# Substitutions in a minibinder against UPF0102 protein ACD_65C00206G0001

The target was the bacterial UPF0102 protein ACD_65C00206G0001.

Target sequence: MQNHGEKIAEKYLISLGYRILERNFRYKNWGEIDLICRYKNEFVFVEVRERNNLNFGRPEESVGREKFRKIARVARIYLSRNATDCDFRFEVVSIFNGKVYNLDTS

Starting binder: QISDYIFLLLLNIISEQVRIAKSKGLKAARKALRAQQQKVFELLEEQARSGKPLTIEELEKEFNKLANKYKDPKVKKALRKAIRKIMKKARKNQ

A model of the two together, with the target as the first chain:
């Protein structure tokens, strides 16, 4: 269910003070969010990207183009069902060689 | 053309502005910024449904149209700041 990179990301986020609310949250066939967290009164929707065996950004990553749309859609559902007027943000946590390289959310 | 990933970054920019408005006690500005977040969600879904890429000009037009609904100077200031940051990000990543 949760892969190795997701477990690394989870430990990293917990070390920063995030509280894990959901793992691999899925809504019908709309999509999946790897981690949903609470941090400083915000919901944080986390996509974990593990870079182990890929050479570089190639057209094959086009499958991931729709992934961010699906993440946004599922996050909107989660927010509508868990809070009427809540703060939120999206975060990408990148894993390479078992280490977190999440340095850029801009 | 604006990718789906860029829409998430735009949402994060607006979320930061919501947090700033909250810290300043600017409730009306916070509410308006949340409406701006909803507009981003709507534009992302429209891009997906139509199959037609959204241009930077169309994005700016939609945000200005939304901002024009508000008359309060403090609300307008917050929305303009968010729009400026959004447009800078969108242009940088095209």
């Amino acid at each position: 269910m949760q892969n190795h990179g997701e477990k690394i990301a989870e430990k990293y986020l917990i070390s920063l003070g995030y509280r894990i609310l959901e793992r691999n949250f899925r809504y019908k066939n709309w999509g999946e969010i790897d981690l949903i967290c609470r941090y400083k009164n915000e919901f944080v929707f986390v996509e974990v990207r593990e870079r182990n065996n890929l050479n570089f950004g190639r057209p094959e990553e086009s499958v991931g183009r729709e992934k961010f749309r699906k993440i946004a859609r599922v996050a909107r559902i989660y927010l509508s069902r868990n809070a009427t007027d809540c703060d939120f943000r999206f975060e990408v946590v990148s894993i390479f060689n078992g280490k977190v390289y999440n340095l850029d959310t801009s | 053309q604006i990718s789906d990933y860029i829409f998430l970054l735009l949402l994060n920019i607006i979320s930061e502005q919501v947090r700033i408005a909250k810290s300043k006690g600017l409730k009306a500005a916070r509410k308006a910024l949340r409406a701006q977040q909803q507009k981003v969600f709507e534009l992302l879904e429209e891009q997906a449904r139509s199959g037609k890429p959204l241009t930077i000009e169309e994005l700016e037009k939609e945000f200005n149209k939304l901002a024009n609904k508000y008359k309060d100077p403090k609300v307008k200031k917050a929305l303009r700041k968010a729009i400026r940051k959004i447009m800078k990000k969108a242009r940088k990543n095209q």

All structures and binding effects reported here were predicted, not measured.

## R to D at position 34

Swapped into the starting design, the first template, R to D at position 34 greatly impaired predicted binding. R34, in helix 2, had formed salt bridges with target D85 and D87. The mutant could not be placed confidently, plausibly because aspartate turned attraction into repulsion.

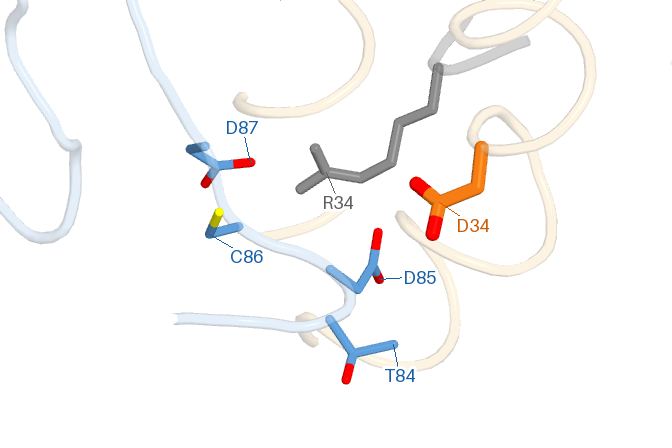
R to D at position 34, overlaid on the template pose near target D85 and D87, with the old side chain gray, the new orange and target residues blue. These views use one predicted model apiece and draw its polar contacts as dashes; some don't hold up in repeat predictions, and the text doesn't count them.

## L to I at position 8

Against the template, L to I at position 8 was predicted to give a better binder, and it was carried forward. In helix 1, isoleucine kept leucine's packing against target F68 and F90 and added A72, while binder L11 reached target F88. The branched side chain probably fitted this hydrophobic patch more closely.

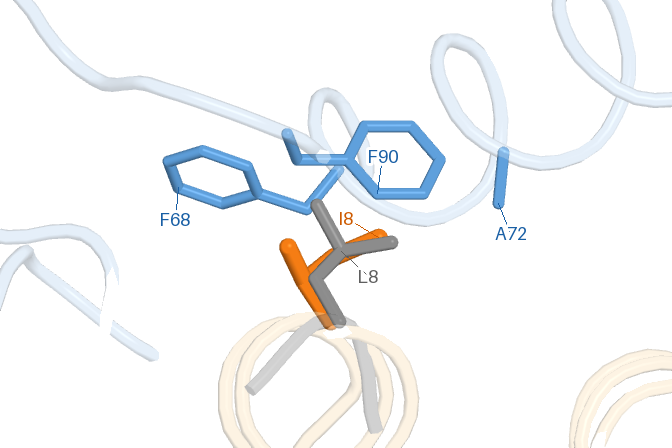
L to I at position 8, beside target F68, A72 and F90.

## I to V at position 8, S to A at 15, F to M at 41 and E to F at 45

Given these substitutions, the mutant was expected to fall far short of the template. No reliable pose emerged. Alanine could not reproduce the S15 side chain's hydrogen bond to the backbone of target F88, nor phenylalanine the E45 salt bridge to target R73, but no single cause was isolated.

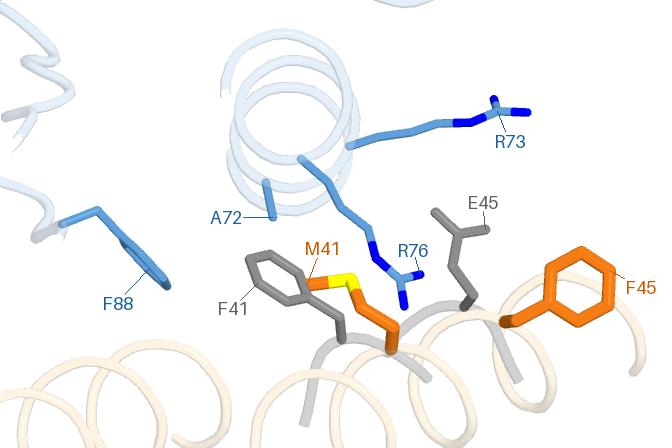
F to M at position 41 and E to F at 45, overlaid on the template pose near target A72, R73, R76 and F88.

## L to K at position 9

Relative to the template, L to K at position 9 was predicted to bind about the same, and it was not kept. Leucine had grazed target S106, and lysine only brushed D104 and S106. Binder D4 lost its salt bridge to target R69 but packed against R65.

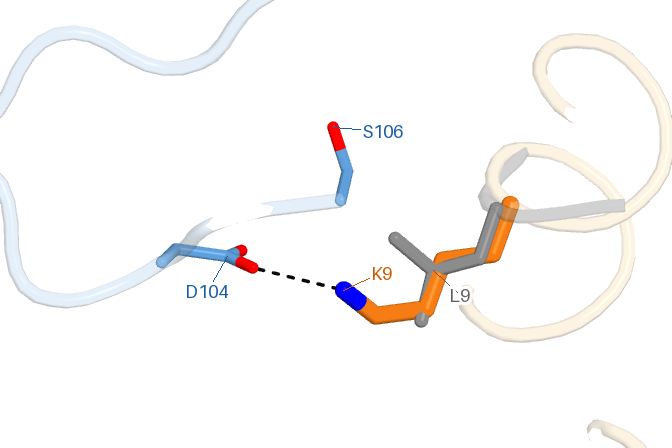
L to K at position 9, beside target D104 and S106.

## D to Q at position 4, I to Y at 6 and F to L at 41

In this binder, these substitutions sharply reduced predicted binding. The pose became uncertain. D4 had paired with target R69, and F41 had lain against target A72, R76 and F88, whereas I6 had no stable contact. Losing the charge, the aromatic ring or both may have been responsible.

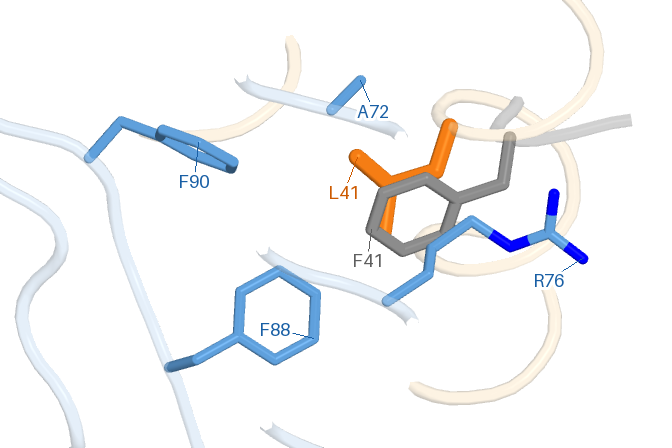
F to L at position 41, beside target A72, R76, F88 and F90.

## R to K at position 19

Introduced into the template, R to K at position 19 left predicted binding essentially unaltered and was not retained. Lysine preserved the salt bridge from helix 1 to target E42 and avoided arginine's close approach to the like-charged target R89. Binder R30, however, lost its pairing with target D87.

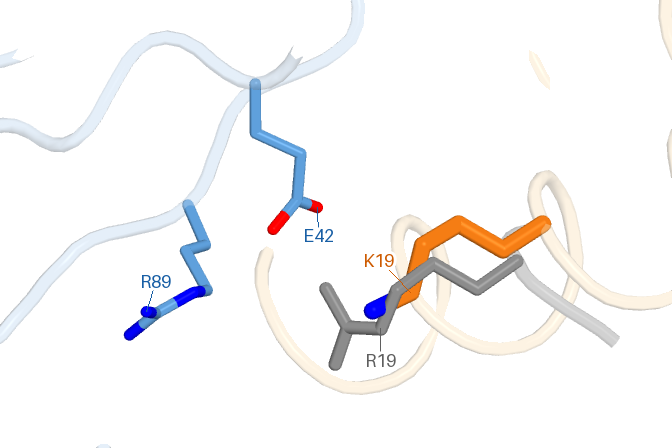
R to K at position 19, beside target E42 and R89.

## S to N at position 3, S to P at 15, Q to F at 37 and L to Y at 44

Against the template, this mutant was predicted to be a much poorer binder. Its placement was unresolved. S15 and Q37 had both engaged target F88, and L44 had met target R69. Proline may have disrupted helix 1, although it was never tested alone.

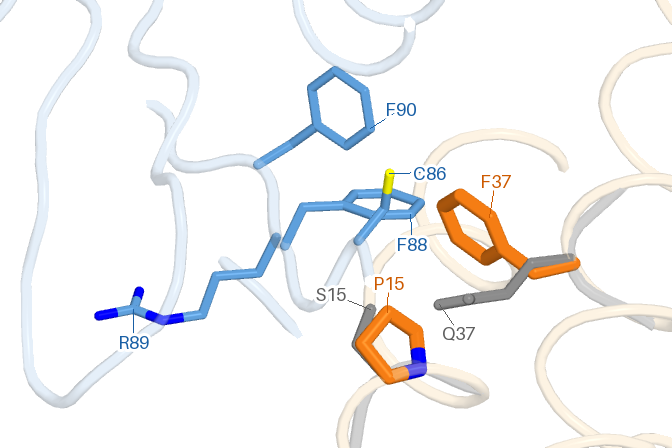
Q to F at position 37 and S to P at 15, overlaid on the template pose near target F88, R89 and F90.

## S to K at position 3, Q to W at 38, F to M at 41 and L to Y at 44

With these substitutions, binding was expected to fall well below the template's. W38 replaced a hydrogen bond to target R76 with packing, M41 left R76 for target F90, and Y44 reached target R65 and F68. The pose shifted, separating binder D4 from target R69 and binder Y5 from target F68. The bulkier residues may have gained contacts by displacing helix 1.

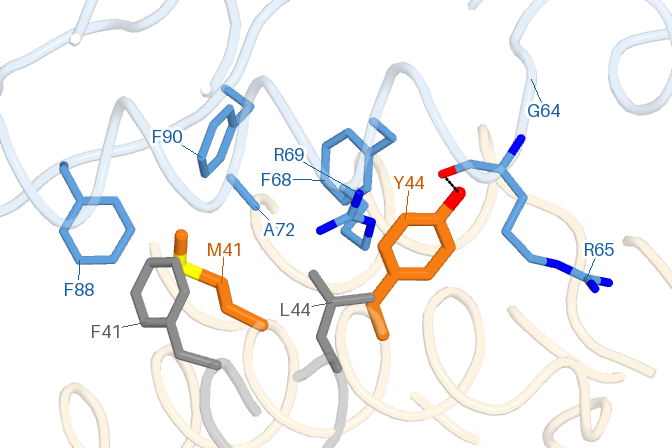
F to M at position 41 and L to Y at 44, near target R65, F68, R69, A72, F88 and F90.

## L to K at position 9, Q to L at 36 and N to S at 93

Relative to the template, this mutant was predicted to bind better, and it replaced the template. K9 now packed against target S106 and hydrogen-bonded to its backbone, while positions 36 and 93 stayed clear of the target. Lysine alone had been neutral, so the new bond could not simply be credited with the gain.

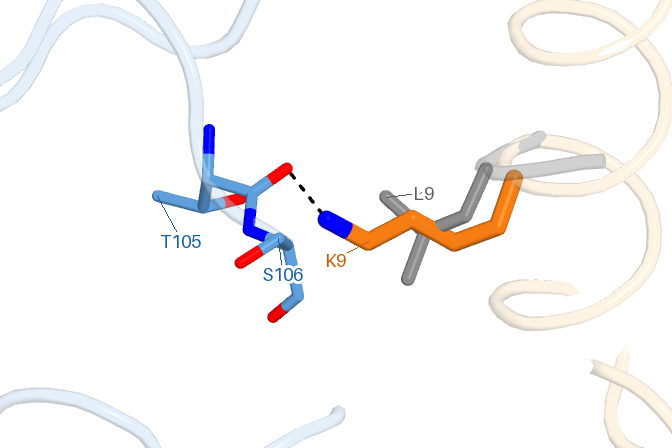
L to K at position 9, beside target T105 and S106.

## K to R at position 9, E to K at 42 and E to A at 45

Together, these substitutions reduced predicted binding. R9 traded the bond to target S106 for a salt bridge with target D104. In helix 2, binder E42 and E45 had paired with target R76 and R73, and both pairs disappeared. Removing acids opposite this basic helix was a plausible cause.

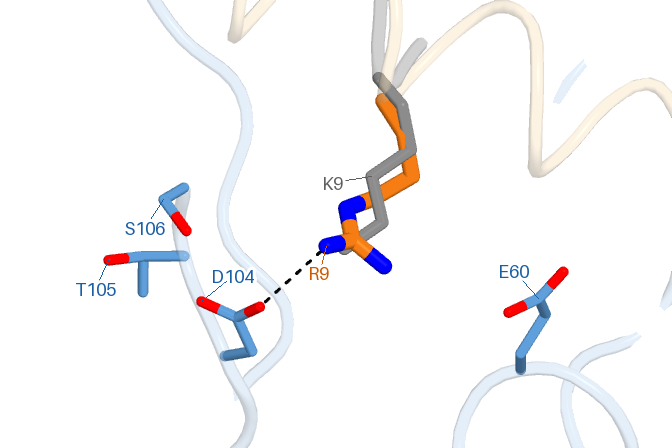
K to R at position 9, beside target D104 and S106.

## I to V at position 8, R to H at 34 and E to Y at 42

Swapped into the template, this set scarcely altered predicted binding and was not adopted. V8 still met target F68 and F90, H34 replaced the salt bridge to target D87 with a hydrogen bond, and Y42 only grazed target R76. Neither lost salt bridge appeared indispensable here.

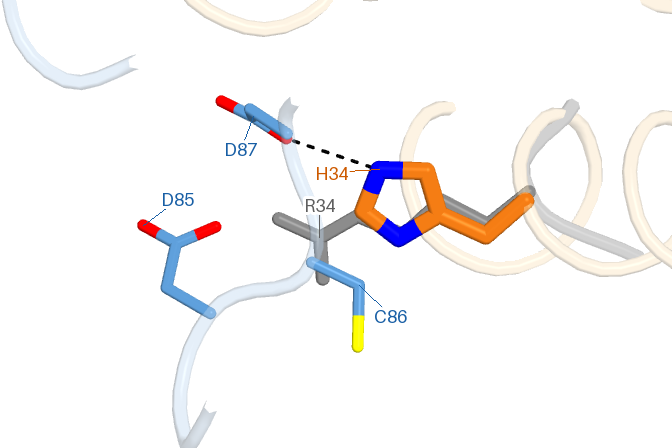
R to H at position 34, beside target D85, C86 and D87.

## I to V at position 8, F to L at 41, E to D at 42 and A to Q at 48

Against the template, this combination was predicted to leave a far poorer binder. V8 and D42 preserved their predecessors' contacts, and Q48 bonded to the backbone of target R69. L41, however, kept only target R76, losing A72, L79, F88 and F90, which made it the leading suspect.

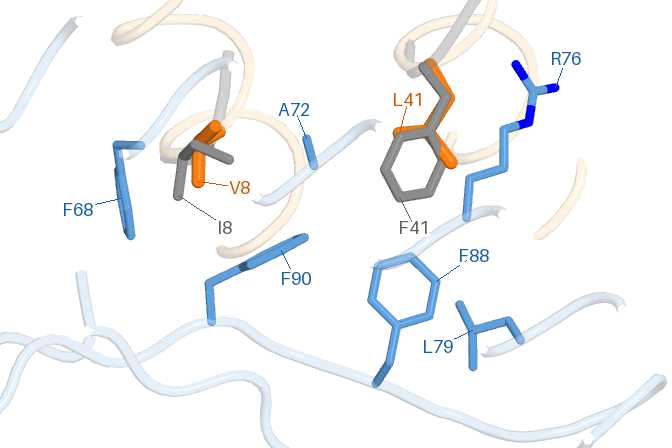
F to L at position 41 and I to V at 8, near target F68, A72, R76, F88 and F90.

## R to K at position 19, R to K at 34, F to E at 41 and A to P at 48

Given these substitutions, the mutant was expected to bind far less well than the template. K19 still paired with target E42, and K34 switched from target D87 to D85. E41 gained a salt bridge to target R76 but gave up the hydrophobic packing, probably a poor exchange. P48 loosened from target R69 and may also have distorted helix 2.

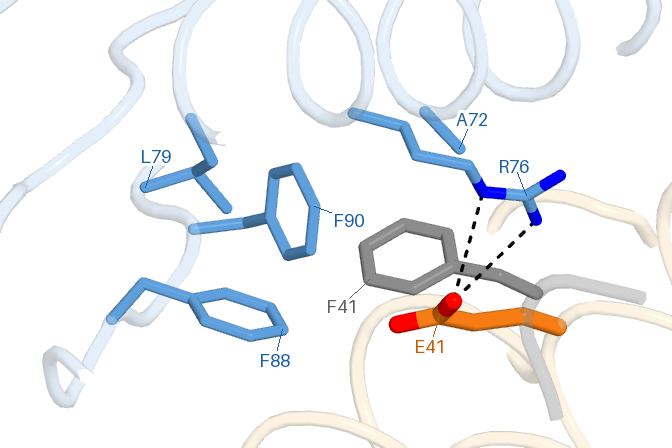
F to E at position 41, beside target A72, R76, L79, F88 and F90.

## L to V at position 11

Relative to the template, L to V at position 11 was predicted to bind worse. Valine still met target F88 and F90, so its own contacts did not explain the decline. Elsewhere, binder Y5 left target P59 and binder E42 lost target R76. Valine's shorter reach or lower helix propensity may have mattered.

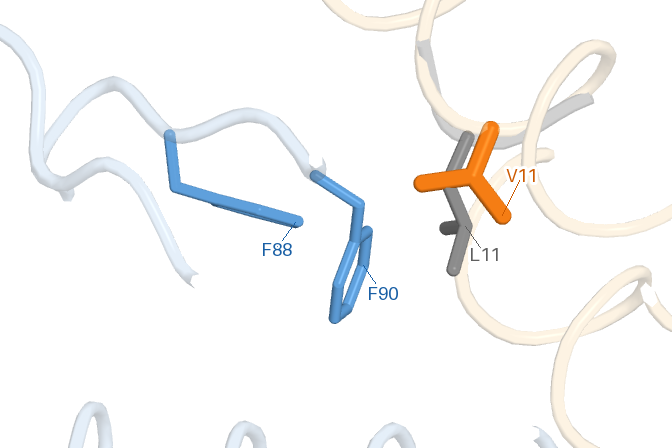
L to V at position 11, beside target F88 and F90.

## V to A at position 18, R to K at 19, L to I at 44 and A to G at 48

In this binder, these substitutions boosted predicted binding, and the mutant became the template. I44 packed against target R69 and A72, which leucine had only grazed. K19 kept target E42, added D87 and avoided R89, while A18 and G48 made only marginal contact. Lysine alone had been neutral, and the contributions could not be separated.

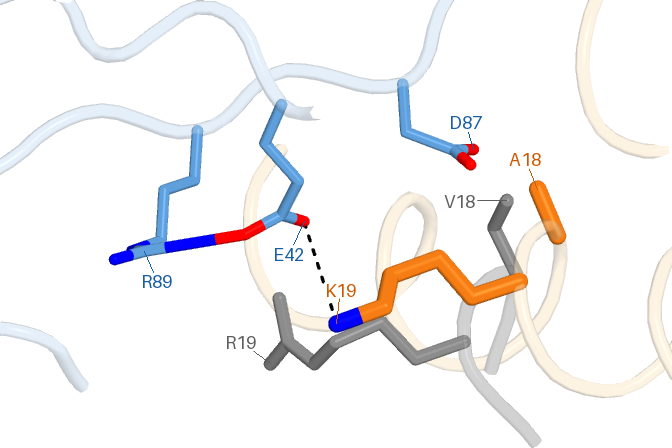
R to K at position 19 and V to A at 18, near target E42, D87 and R89.

## D to G at position 4, L to M at 11, A to G at 18 and Q to N at 37

Placed in the template, these substitutions impaired predicted binding. M11 kept target F90, but G4 lost the packing against target F68 and R69, G18 left target D87, and N37 withdrew from target F88. Shorter side chains probably thinned the interface, and the glycines may have destabilized helix 1.

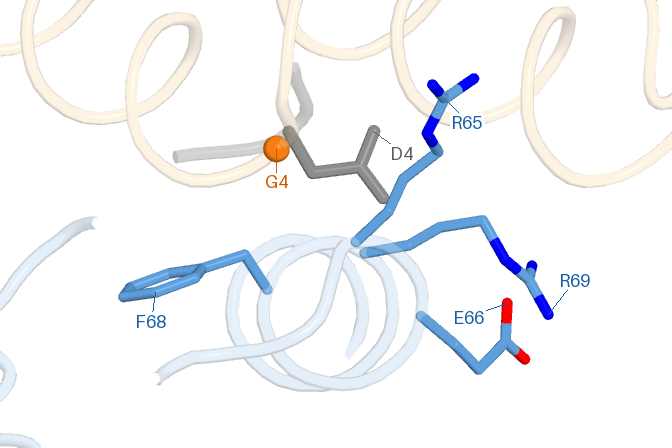
D to G at position 4, beside target R65, F68 and R69.

## K to R at position 19, R to M at 34, I to V at 44 and E to D at 45

Against the template, this mutant was predicted to be a much poorer binder. R19 preserved the salt bridge to target E42, but M34 lost those to target D85 and D87. V44 no longer reached target A72, and D45 kept target R73 but not R69. These losses may have accumulated.

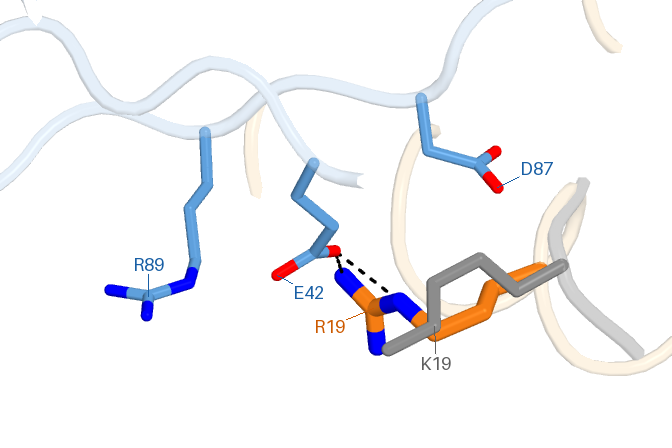
K to R at position 19, beside target E42, D87 and R89.

## N to W at position 12, A to V at 18, K to Q at 19 and R to L at 30

With these substitutions, the mutant was expected to fall far short of the template. No dependable complex was obtained. N12 had hydrogen-bonded to the backbone of target F90 and S106, a site where tryptophan was probably too large. Q19 and L30 also removed the charges that had paired with target E42, D85 and D87.

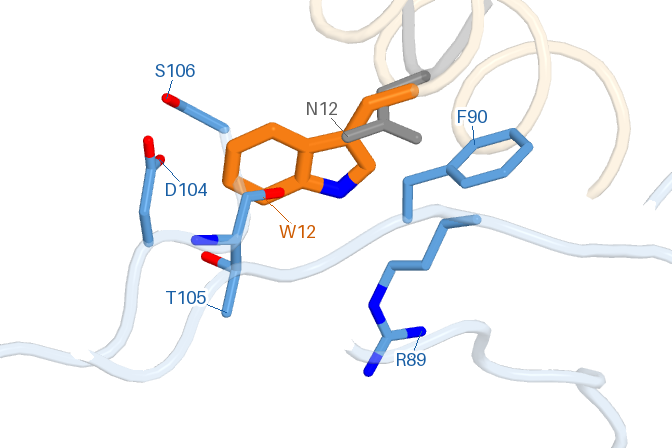
N to W at position 12, overlaid on the template pose near target R89, F90 and S106.

## F to Q at position 41

Relative to the template, F to Q at position 41 was expected to bind worse. Glutamine still touched target R76 and bonded to the backbone of A72, but lost F88 and F90. This lone substitution suggested that a polar bond could not replace aromatic packing, consistent with the predicted decline of every mutant lacking F41.

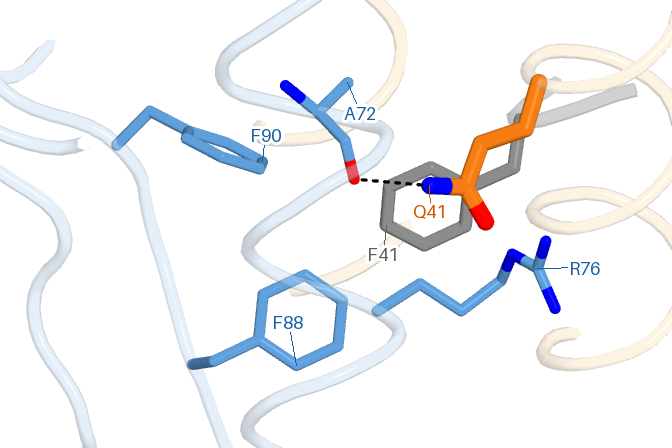
F to Q at position 41, beside target A72, R76, F88 and F90.

## The final design and the target's preferences

The best design was the last template, which had a confidently modelled interface and was predicted to bind far better than the start. It carried the new residues I8, K9, A18, K19, L36, I44, G48 and S93.

Final binder: QISDYIFIKLLNIISEQAKIAKSKGLKAARKALRALQQKVFELIEEQGRSGKPLTIEELEKEFNKLANKYKDPKVKKALRKAIRKIMKKARKSQ

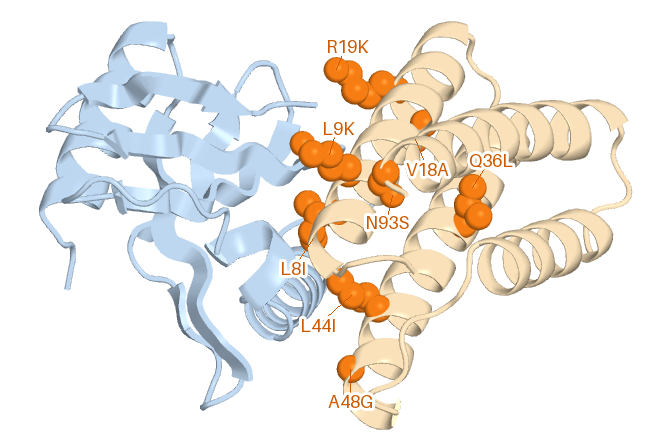
The final complex, with the target pale blue, the binder pale orange and the side chains differing from the start as orange spheres.

The predictions favored a hydrophobic center against target F68, A72, F88 and F90. Single substitutions supported isoleucine over leucine at binder position 8, leucine over valine at 11 and phenylalanine over glutamine at 41, while I44 was supported only in combination. Compact polar residues, binder N12 and S15, bonded to the backbone of target F90 and F88.

Around this center, the predictions favored complementary charge. Binder K9, K19, R30 and R34 faced target D104, E42, D85 and D87, and binder E42 and E45 faced target R69, R73 and R76. Some exchange was tolerated, including histidine at 34 in one combination.

The clearest choices to avoid were aspartate at binder position 34 and loss of the ring at 41. Evidence from combined substitutions also argued against proline in the contacting helices and bulky aromatics at 12, 38 and 44.